Side-chain substitutions in a nanobody designed against hydrolase TatD

The target was hydrolase TatD from Parcubacteria group bacterium CG23_combo_of_CG06-09_8_20_14_all_35_6.

Target sequence: MRGVIHCFTGNIEQAREYLDLGLYLGFNGIIFKNIQGINWQEIILKAPLDRILIETDSPYLTPPMAGVARNEPIFVKYVAQEIAKIKKLSYEEVTVQTTKNAQVLFNI

Starting nanobody, numbered sequentially along the chain: EVQLVESGGGQVETGGSLRLSCQASGSLSDLLLMAWFRQRPGKEREFVATIFIENGASTYGSSVKGRFTISRDNAKSTVYLQMNSLKPEDTAVYYCYARRGSGKSWGQGTQVTVSS

Predicted complex (target, then binder):
């Protein structure tokens, strides 16, 4: 089964069900916004690192995430740092694994 | 446990529309979510759309967003997939999926063929 929820913006129950379907969750800068009913820390802790993608803020950019994620300037770096902080992992562990996730999902 | 029967597939020209139906046994209110997946020739099954039954929250795969709409009719225990602006790459067997607690159910699939 293949698929990703781009720019995931939902609650913990929706995240859990998407993960159970075998989907990847894509996160972008939306994780820094305070949205009622959404606990980003809980969601990011629940999501296994091998099911996380880091995305640009443009929801219309669906092609080669691996290249963009590797060299994406400000927002990709900040999203990766926040995920690393929440999961108590190094920045390098997060960026390496999320790059591998994109390569697996997109066959690149 | 939950039985799902898809219908509405067929052949249509590029740019055309089709509406798929998935009728569930029992009440939709017993389900957590329903979804559509598809399997294109030579590819693995891929996510198309989902709807959470409680609040109607819907999500789409990137290749179909803006062209496909998932909806439901609780009185008929049915979920729909409205497919507009169809393209040849939408040719696939479309499968209905339902989640009831920990139970997962799949329909038999319905063929959609989009000719150029």
């Amino acid at each position: 089964m293949r698929g990703v929820i781009h720019c995931f913006t939902g609650n913990i129950e929706q995240a859990r069900e998407y993960l159970d379907l075998g989907l990847y969750l894509g996160f972008n800068g939306i994780i820094f916004k305070n949205i009622q009913g959404i606990n980003w820390q809980e969601i990011i802790l629940k999501a296994p690192l091998d099911r996380i993608l880091i995305e640009t803020d443009s929801p219309y950019l669906t092609p080669p995430m691996a290249g963009v994620a590797r060299n994406e300037p400000i927002f990709v770096k900040y999203v990766a740092q926040e995920i690393a902080k929440i999961k108590k992992l190094s920045y390098e562990e997060v960026t390496v694994q999320t790059t591998k996730n994109a390569q697996v999902l997109f066959n690149i | 446990e939950v039985q799902l029967v898809e219908s509405g597939g067929g052949q249509v020209e590029t740019g055309g529309s089709l509406r798929l139906s998935c009728q569930a046994s029992g009440s939709l209110s017993d389900l957590l979510l329903m979804a559509w997946f598809r399997q294109r020739p030579g590819k693995e099954r891929e996510f198309v759309a989902t709807i959470f039954i409680e609040n109607g929250a819907s999500t789409y795969g990137s290749s179909v967003k803006g062209r496909f709409t998932i909806s439901r009719d609780n009185a008929k225990s049915t979920v729909y997939l409205q497919m507009n602006s169809l393209k040849p790459e939408d040719t696939a067997v479309y499968y209905c999926y339902a989640r009831r607690g920990s139970g997962k159910s799949w329909g038999q699939g319905t063929q959609v063929t989009v000719s150029s």

Binding was never measured, and all structures and outcomes described here were computed predictions.

The first mutant, Arg99→Gln in the binder's CDR3, was predicted to bind more weakly than the starting nanobody, which remained the parent sequence. Arg99 had formed salt bridges with target Glu17 and Asp20. The mutant could not be placed reliably on the target, but the loss of positive charge beside these acids was a likely cause.

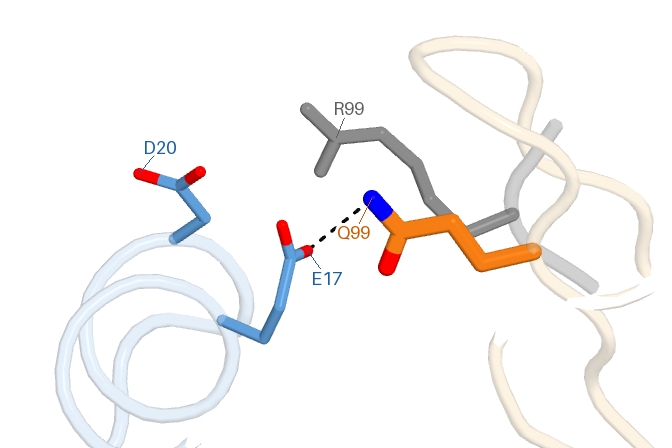
Arg99→Gln beside target Glu17 and Asp20, with the old side chain in gray, the new one in orange and target residues in blue. Throughout, dashed lines are the polar contacts of just the one model drawn; only those that persist from model to model count as bonds in the text.

With Phe52→Met in CDR2, the modelled interaction lost strength against the parent sequence. Phe52 had lain against Gln14, Glu17 and Tyr18 on a target helix. No dependable binding mode emerged with methionine, suggesting that a flexible chain was a poor replacement for a flat ring.

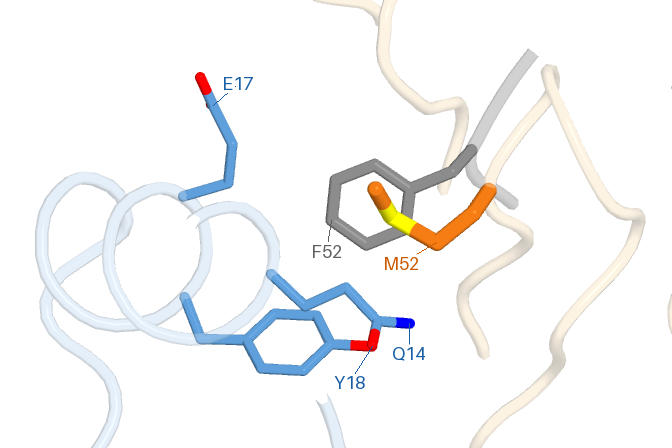
Phe52→Met with target Gln14, Glu17 and Tyr18.

Thr59→Gly, also in CDR2, was computed to be unfavorable. Thr59 had touched target Ile5 and hydrogen-bonded to target Tyr18. Glycine has no side chain to do either, and the mutant's placement was uncertain.

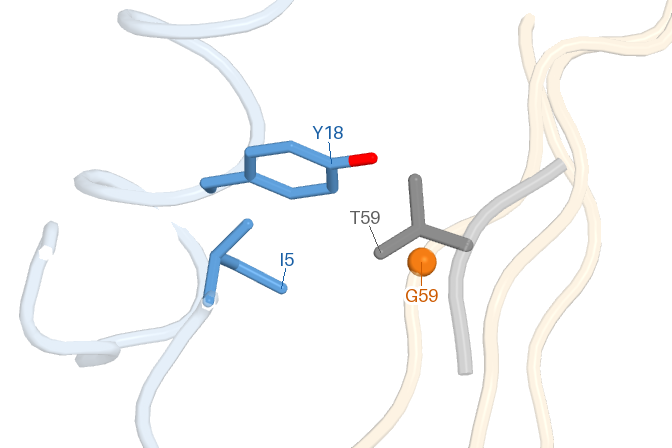
Thr59→Gly with target Ile5 and Tyr18.

The Leu33→Phe mutant in CDR1 looked about level with the parent sequence in the prediction and was not kept. Leu33 had contacted target Glu17, and phenylalanine also reached target Leu21, without evident benefit.

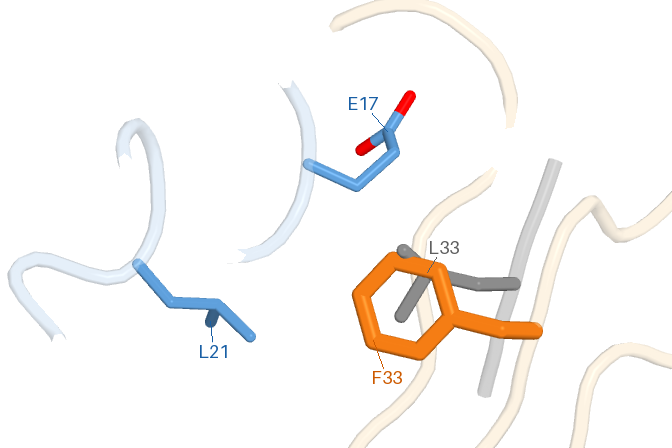
Leu33→Phe with target Glu17 and Leu21.

Applied to this binder, Phe52→Trp/Tyr97→Leu was predicted to be beneficial for binding, and the double mutant became the parent sequence. Trp52 still covered target Gln14, Glu17 and Tyr18 and added a hydrogen bond to Tyr18, which a phenylalanine ring cannot make. In CDR3, Leu97 met target Leu21 as tyrosine had. Elsewhere, binder Phe37 exchanged target Leu21 for Leu23, Leu33 drew away from target Glu17, and Lys104 lost its salt bridge to target Asp20. The larger ring was a plausible source of the gain, but neither substitution was made alone.

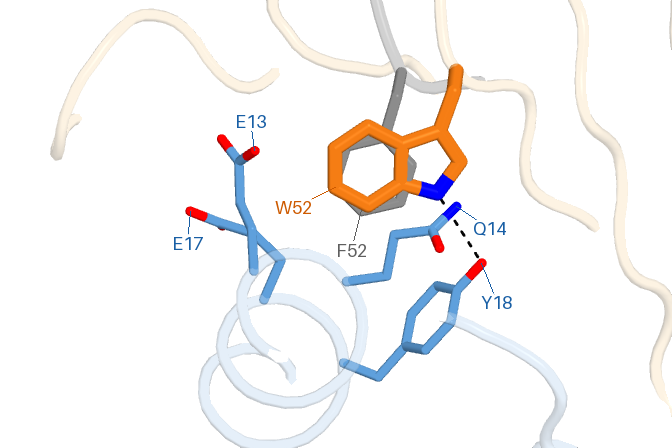
Phe52→Trp with target Glu13, Gln14, Glu17 and Tyr18.

The Leu33→Ile mutant was predicted to bind more weakly than this new parent sequence. Leu33 now only grazed target Glu17 and Leu21, whereas isoleucine rested against Tyr18 and Leu21. Binder Arg45 lost contact with target Met1, but the contacts gave no clear explanation.

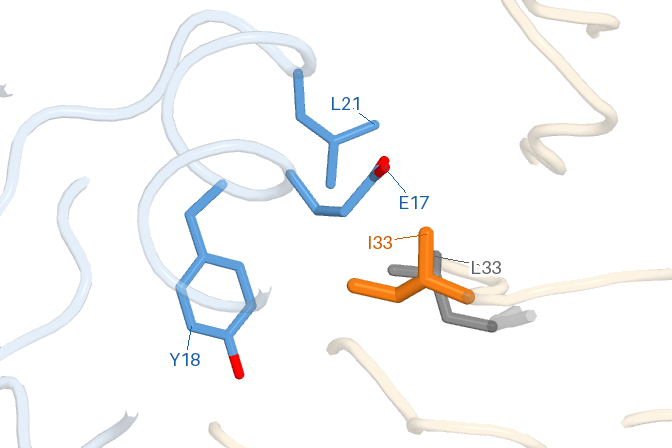
Leu33→Ile with target Glu17, Tyr18 and Leu21.

After Leu32→Phe in CDR1, the computed interaction lost strength. Leu32 had leaned on target Glu17, which phenylalanine hardly reached. The rigid ring may have been unable to settle where the branched leucine had fitted.

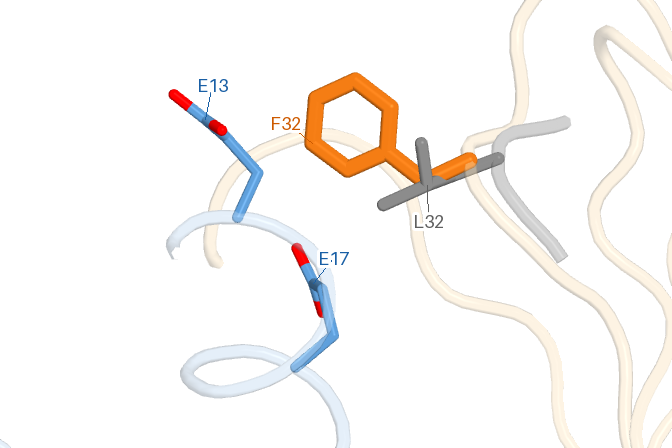
Leu32→Phe with target Glu13 and Glu17.

Trp52→Val was strongly unfavorable in the model. Tryptophan had spanned target Gln14, Glu17 and Tyr18 and hydrogen-bonded to the last of these, while the valine mutant had no well-defined position on the target. Valine was probably too small to cover this face of the helix.

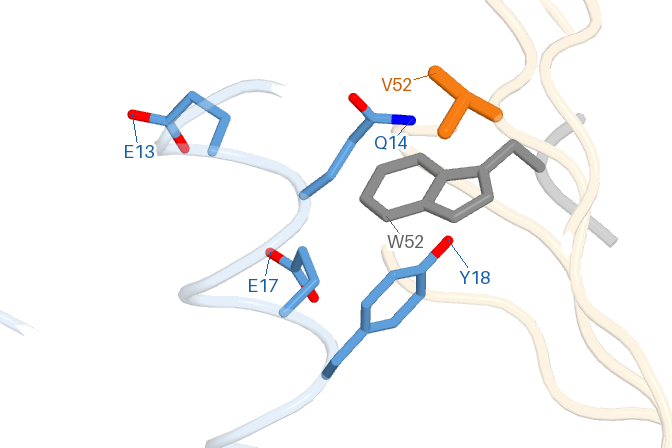
Trp52→Val with target Glu13, Gln14, Glu17 and Tyr18.

The Leu33→Met mutant looked like an even trade in the prediction, and leucine was retained. Methionine turned a marginal contact with target Leu21 into a fuller one. As with phenylalanine, reaching Leu21 from this position was apparently not enough.

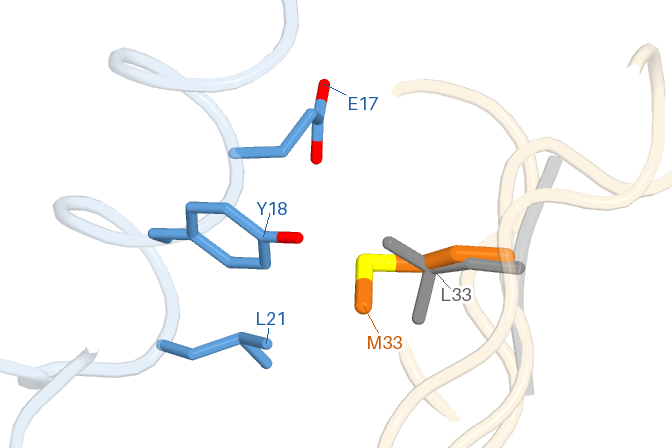
Leu33→Met with target Glu17, Tyr18 and Leu21.

Trp52→Arg was predicted to be highly detrimental to binding. Arginine might in principle have paired with target Glu17, but no credible complex was obtained. A complementary charge seemed unable to replace the broad ring lying across target Gln14, Glu17 and Tyr18.

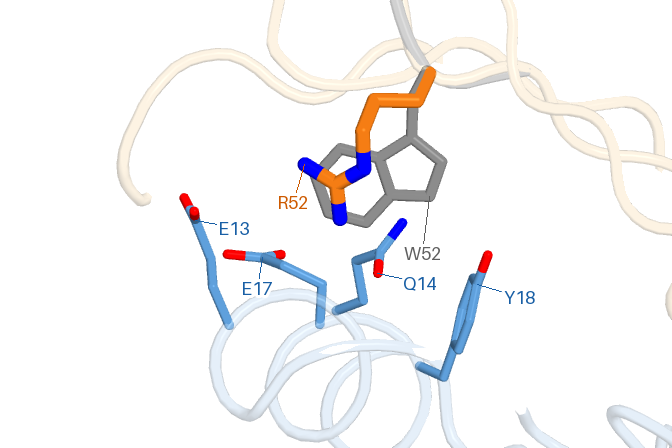
Trp52→Arg, superimposed on the pose of the parent sequence, with target Glu13, Gln14, Glu17 and Tyr18.

The double mutant Leu32→Glu/Trp52→Leu was computed to bind far more weakly than the parent sequence. Its placement was unreliable, so only the former contacts offered clues. It put a negative charge where Leu32 had touched target Glu17, and it removed the aromatic ring at position 52. Either change could have been responsible.

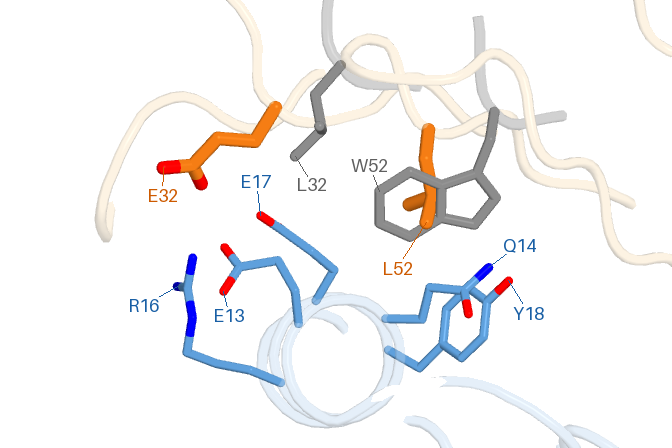
Leu32→Glu/Trp52→Leu with target Glu13, Gln14, Arg16, Glu17 and Tyr18.

With Leu32→Lys/Arg99→His, the modelled interaction roughly kept its strength, and the pair was not carried forward. Lys32 replaced a simple contact with target Glu17 by salt bridges to Glu13 and Glu17. His99 made hydrogen bonds to target Glu17 and Asp20 in place of arginine's salt bridges and stayed against Leu21. Binder Lys104 gained a hydrogen bond to the backbone of target Asp20 and a contact with Leu21. The charge added at position 32 may have offset that lost at 99, although the two effects were not separated.

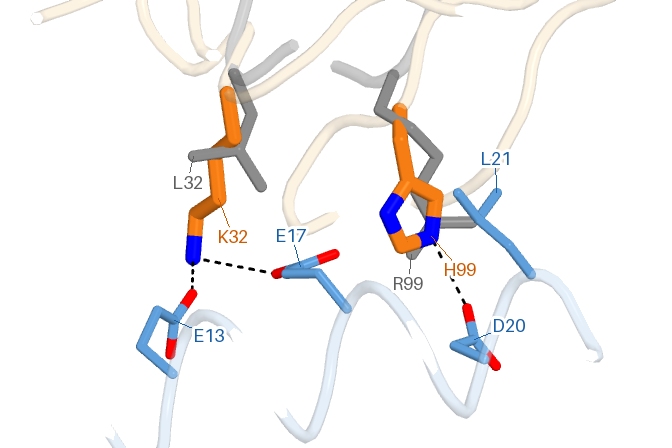
Leu32→Lys/Arg99→His with target Glu13, Glu17, Asp20 and Leu21.

Thr59→Trp was predicted to be strongly favorable and entered the parent sequence. Threonine had by this stage touched only target Ile5. Tryptophan kept that contact, extended along the target loop over Phe8, Thr9 and Gly10, reached Gln14 and Tyr18 on the helix, and hydrogen-bonded to Thr9. The indole appeared to fill a space between loop and helix that threonine had left open. Binder Leu33 also settled against target Tyr18 and Leu21, and binder Phe47 against target Val4. The gain came despite the loss of the hydrogen bond from Trp52 to target Tyr18, and of the contacts of Arg45 with target Met1 and Leu97 with target Leu21.

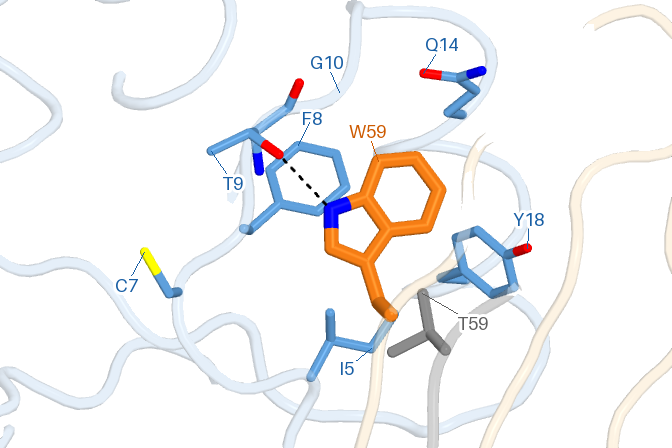
Thr59→Trp with target Ile5, Phe8, Thr9, Gly10, Gln14 and Tyr18.

The Thr50→Ala mutant in CDR2 looked like a large step backward in the prediction. Thr50 had both touched target Tyr18 and hydrogen-bonded to it. Alanine is shorter and lacks the hydroxyl, and the mutant found no convincing binding mode, suggesting that this small polar contact helped to position the nanobody.

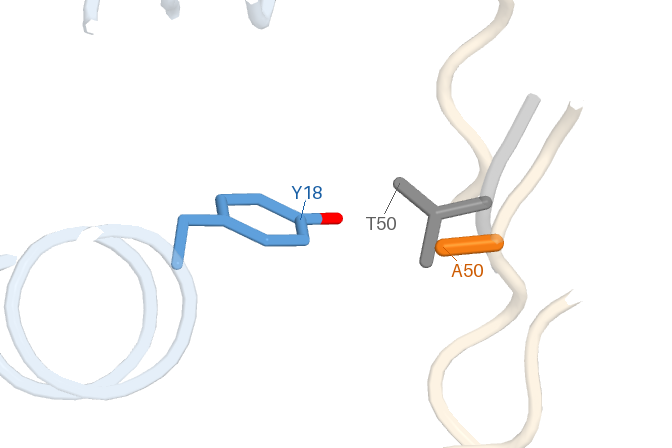
Thr50→Ala with target Tyr18.

Leu33→Tyr was predicted to be beneficial and was adopted into the parent sequence. Tyrosine met the same target residues as leucine, Tyr18 and Leu21. Around it, binder Phe37, Leu97 and Lys104 closed on target Leu21, and binder Glu54 no longer lay near the like charge of target Glu13. Arg99, however, lost its salt bridge to target Asp20 and its contact with Leu21. The benefit may have come from this wider rearrangement. Phenylalanine had been neutral here, but in an earlier parent sequence, so the hydroxyl could not be given the credit.

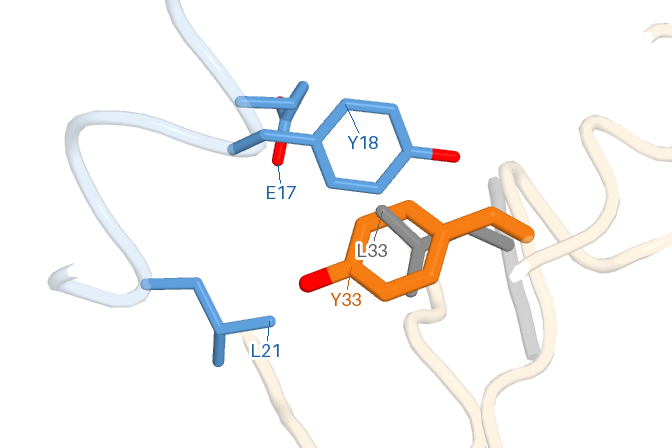
Leu33→Tyr with target Glu17, Tyr18 and Leu21.

The Trp59→Asn mutant was computed to bind more weakly than the parent sequence. Asparagine touched target Ile5 and Tyr18 and hydrogen-bonded to Tyr18, but gave up Phe8, Thr9, Gly10 and Gln14. Binder Tyr33, Phe37 and Phe47 also lost contacts. Trp52 regained its hydrogen bond to target Tyr18, and binder Arg45 and Glu46 met target Met1 and Arg2, respectively, but these gains apparently did not make up for the uncovered loop.

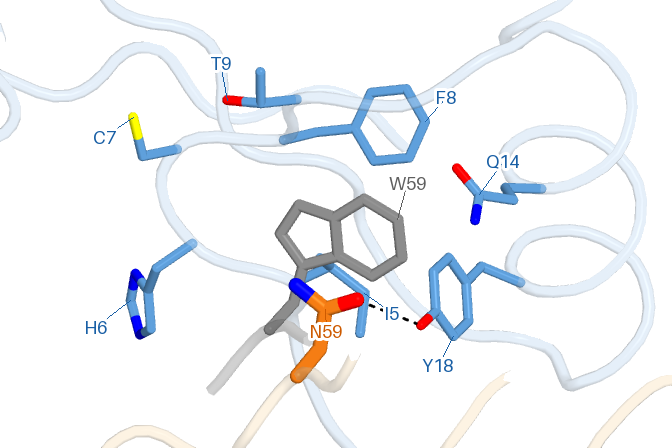
Trp59→Asn with target Ile5, Phe8, Thr9, Gln14 and Tyr18.

With Arg99→Asn, the modelled interaction lost much of its strength. The salt bridge to target Glu17 became a hydrogen bond from a shorter, neutral side chain. Together with the glutamine mutant, this suggested that an amide could not stand in for a positive charge near Glu17.

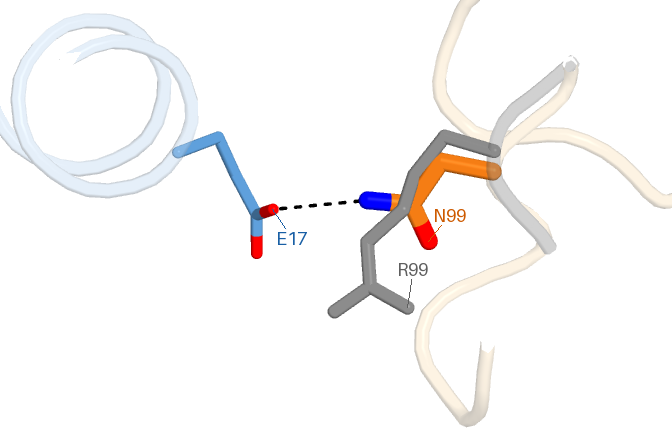
Arg99→Asn with target Glu17.

Trp52→Phe/Trp59→Thr, which restored two starting residues, was predicted to be strongly unfavorable. Phe52 kept target Gln14, Glu17 and Tyr18 but missed Glu13, which tryptophan had come to reach. Thr59 made only a contact with target Ile5 and a hydrogen bond to Tyr18, and binder Tyr33, Phe37 and Phe47 again lost contacts. Renewed salt bridges from Arg99 and Lys104 to target Asp20 did not compensate, probably because so much packing surface was gone.

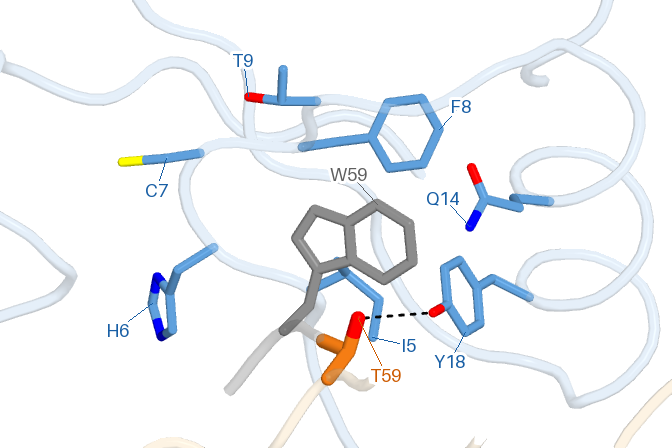
Trp59→Thr with target Ile5, Phe8, Thr9, Gln14 and Tyr18.

The Asn55→Ile/Leu97→Arg mutant looked like a severe setback in the prediction. Asn55 in CDR2 had only brushed target Gln14, whereas Leu97 had rested on target Leu21. A charge beside that nonpolar residue was a plausible cause, but the complex could not be modelled with confidence and neither substitution was isolated.

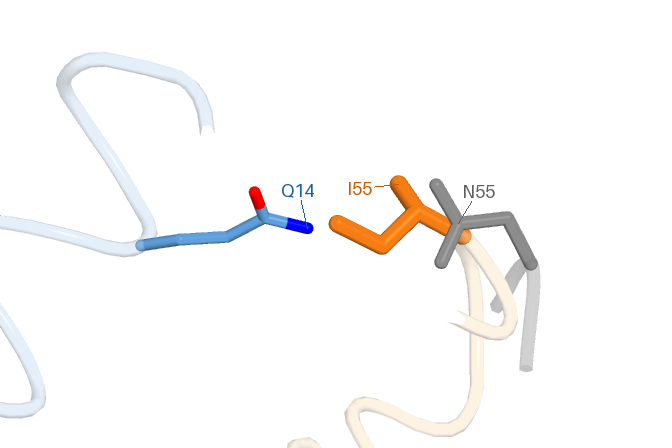
Asn55→Ile, superimposed on the pose of the parent sequence, with target Gln14.

The best design therefore carried Leu33→Tyr/Phe52→Trp/Thr59→Trp/Tyr97→Leu. It was predicted to bind far better than the starting nanobody, and its interface was modelled with confidence.

Final sequence: EVQLVESGGGQVETGGSLRLSCQASGSLSDLLYMAWFRQRPGKEREFVATIWIENGASWYGSSVKGRFTISRDNAKSTVYLQMNSLKPEDTAVYYCLARRGSGKSWGQGTQVTVSS

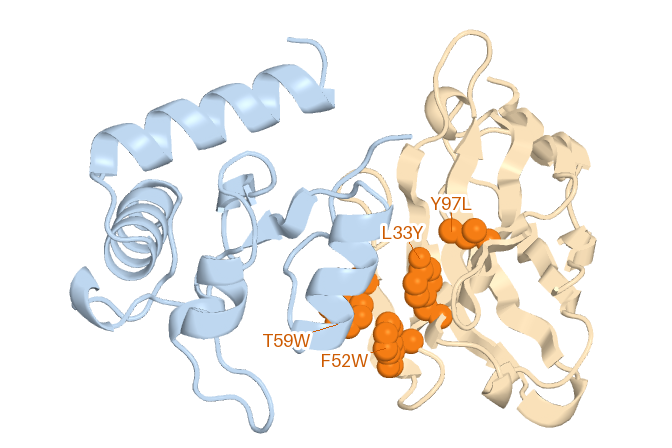
The final complex, with the target in pale blue, the binder in pale orange and the side chains that differ from the start as orange spheres.

Overall, the predictions favored a binder whose CDR2 surrounded target Tyr18. Tryptophan at position 59 bridged the target's loop and helix, tryptophan at 52 covered the helix from Glu13 to Tyr18, and threonine at 50 supplied a hydrogen bond to Tyr18. Near target Glu17 they favored leucine at 32 and a positive charge from arginine at 99, although lysine at 32 with histidine at 99 did about as well in an earlier parent sequence. Around target Leu21, the preferred design had tyrosine at 33 and leucine at 97. Framework residues, which were never varied, held the start of the target chain: binder Glu44 formed a salt bridge with target Arg2, and the backbones of binder Arg45, Phe47 and Tyr60 hydrogen-bonded to the target backbone at Arg2 and His6. The predictions disfavored nonaromatic side chains at 52, small ones at 59, alanine at 50, neutral amides at 99, phenylalanine at 32 and isoleucine at 33. Glutamate at 32, isoleucine at 55 and arginine at 97 remained suspect, having appeared only in unfavorable double mutants.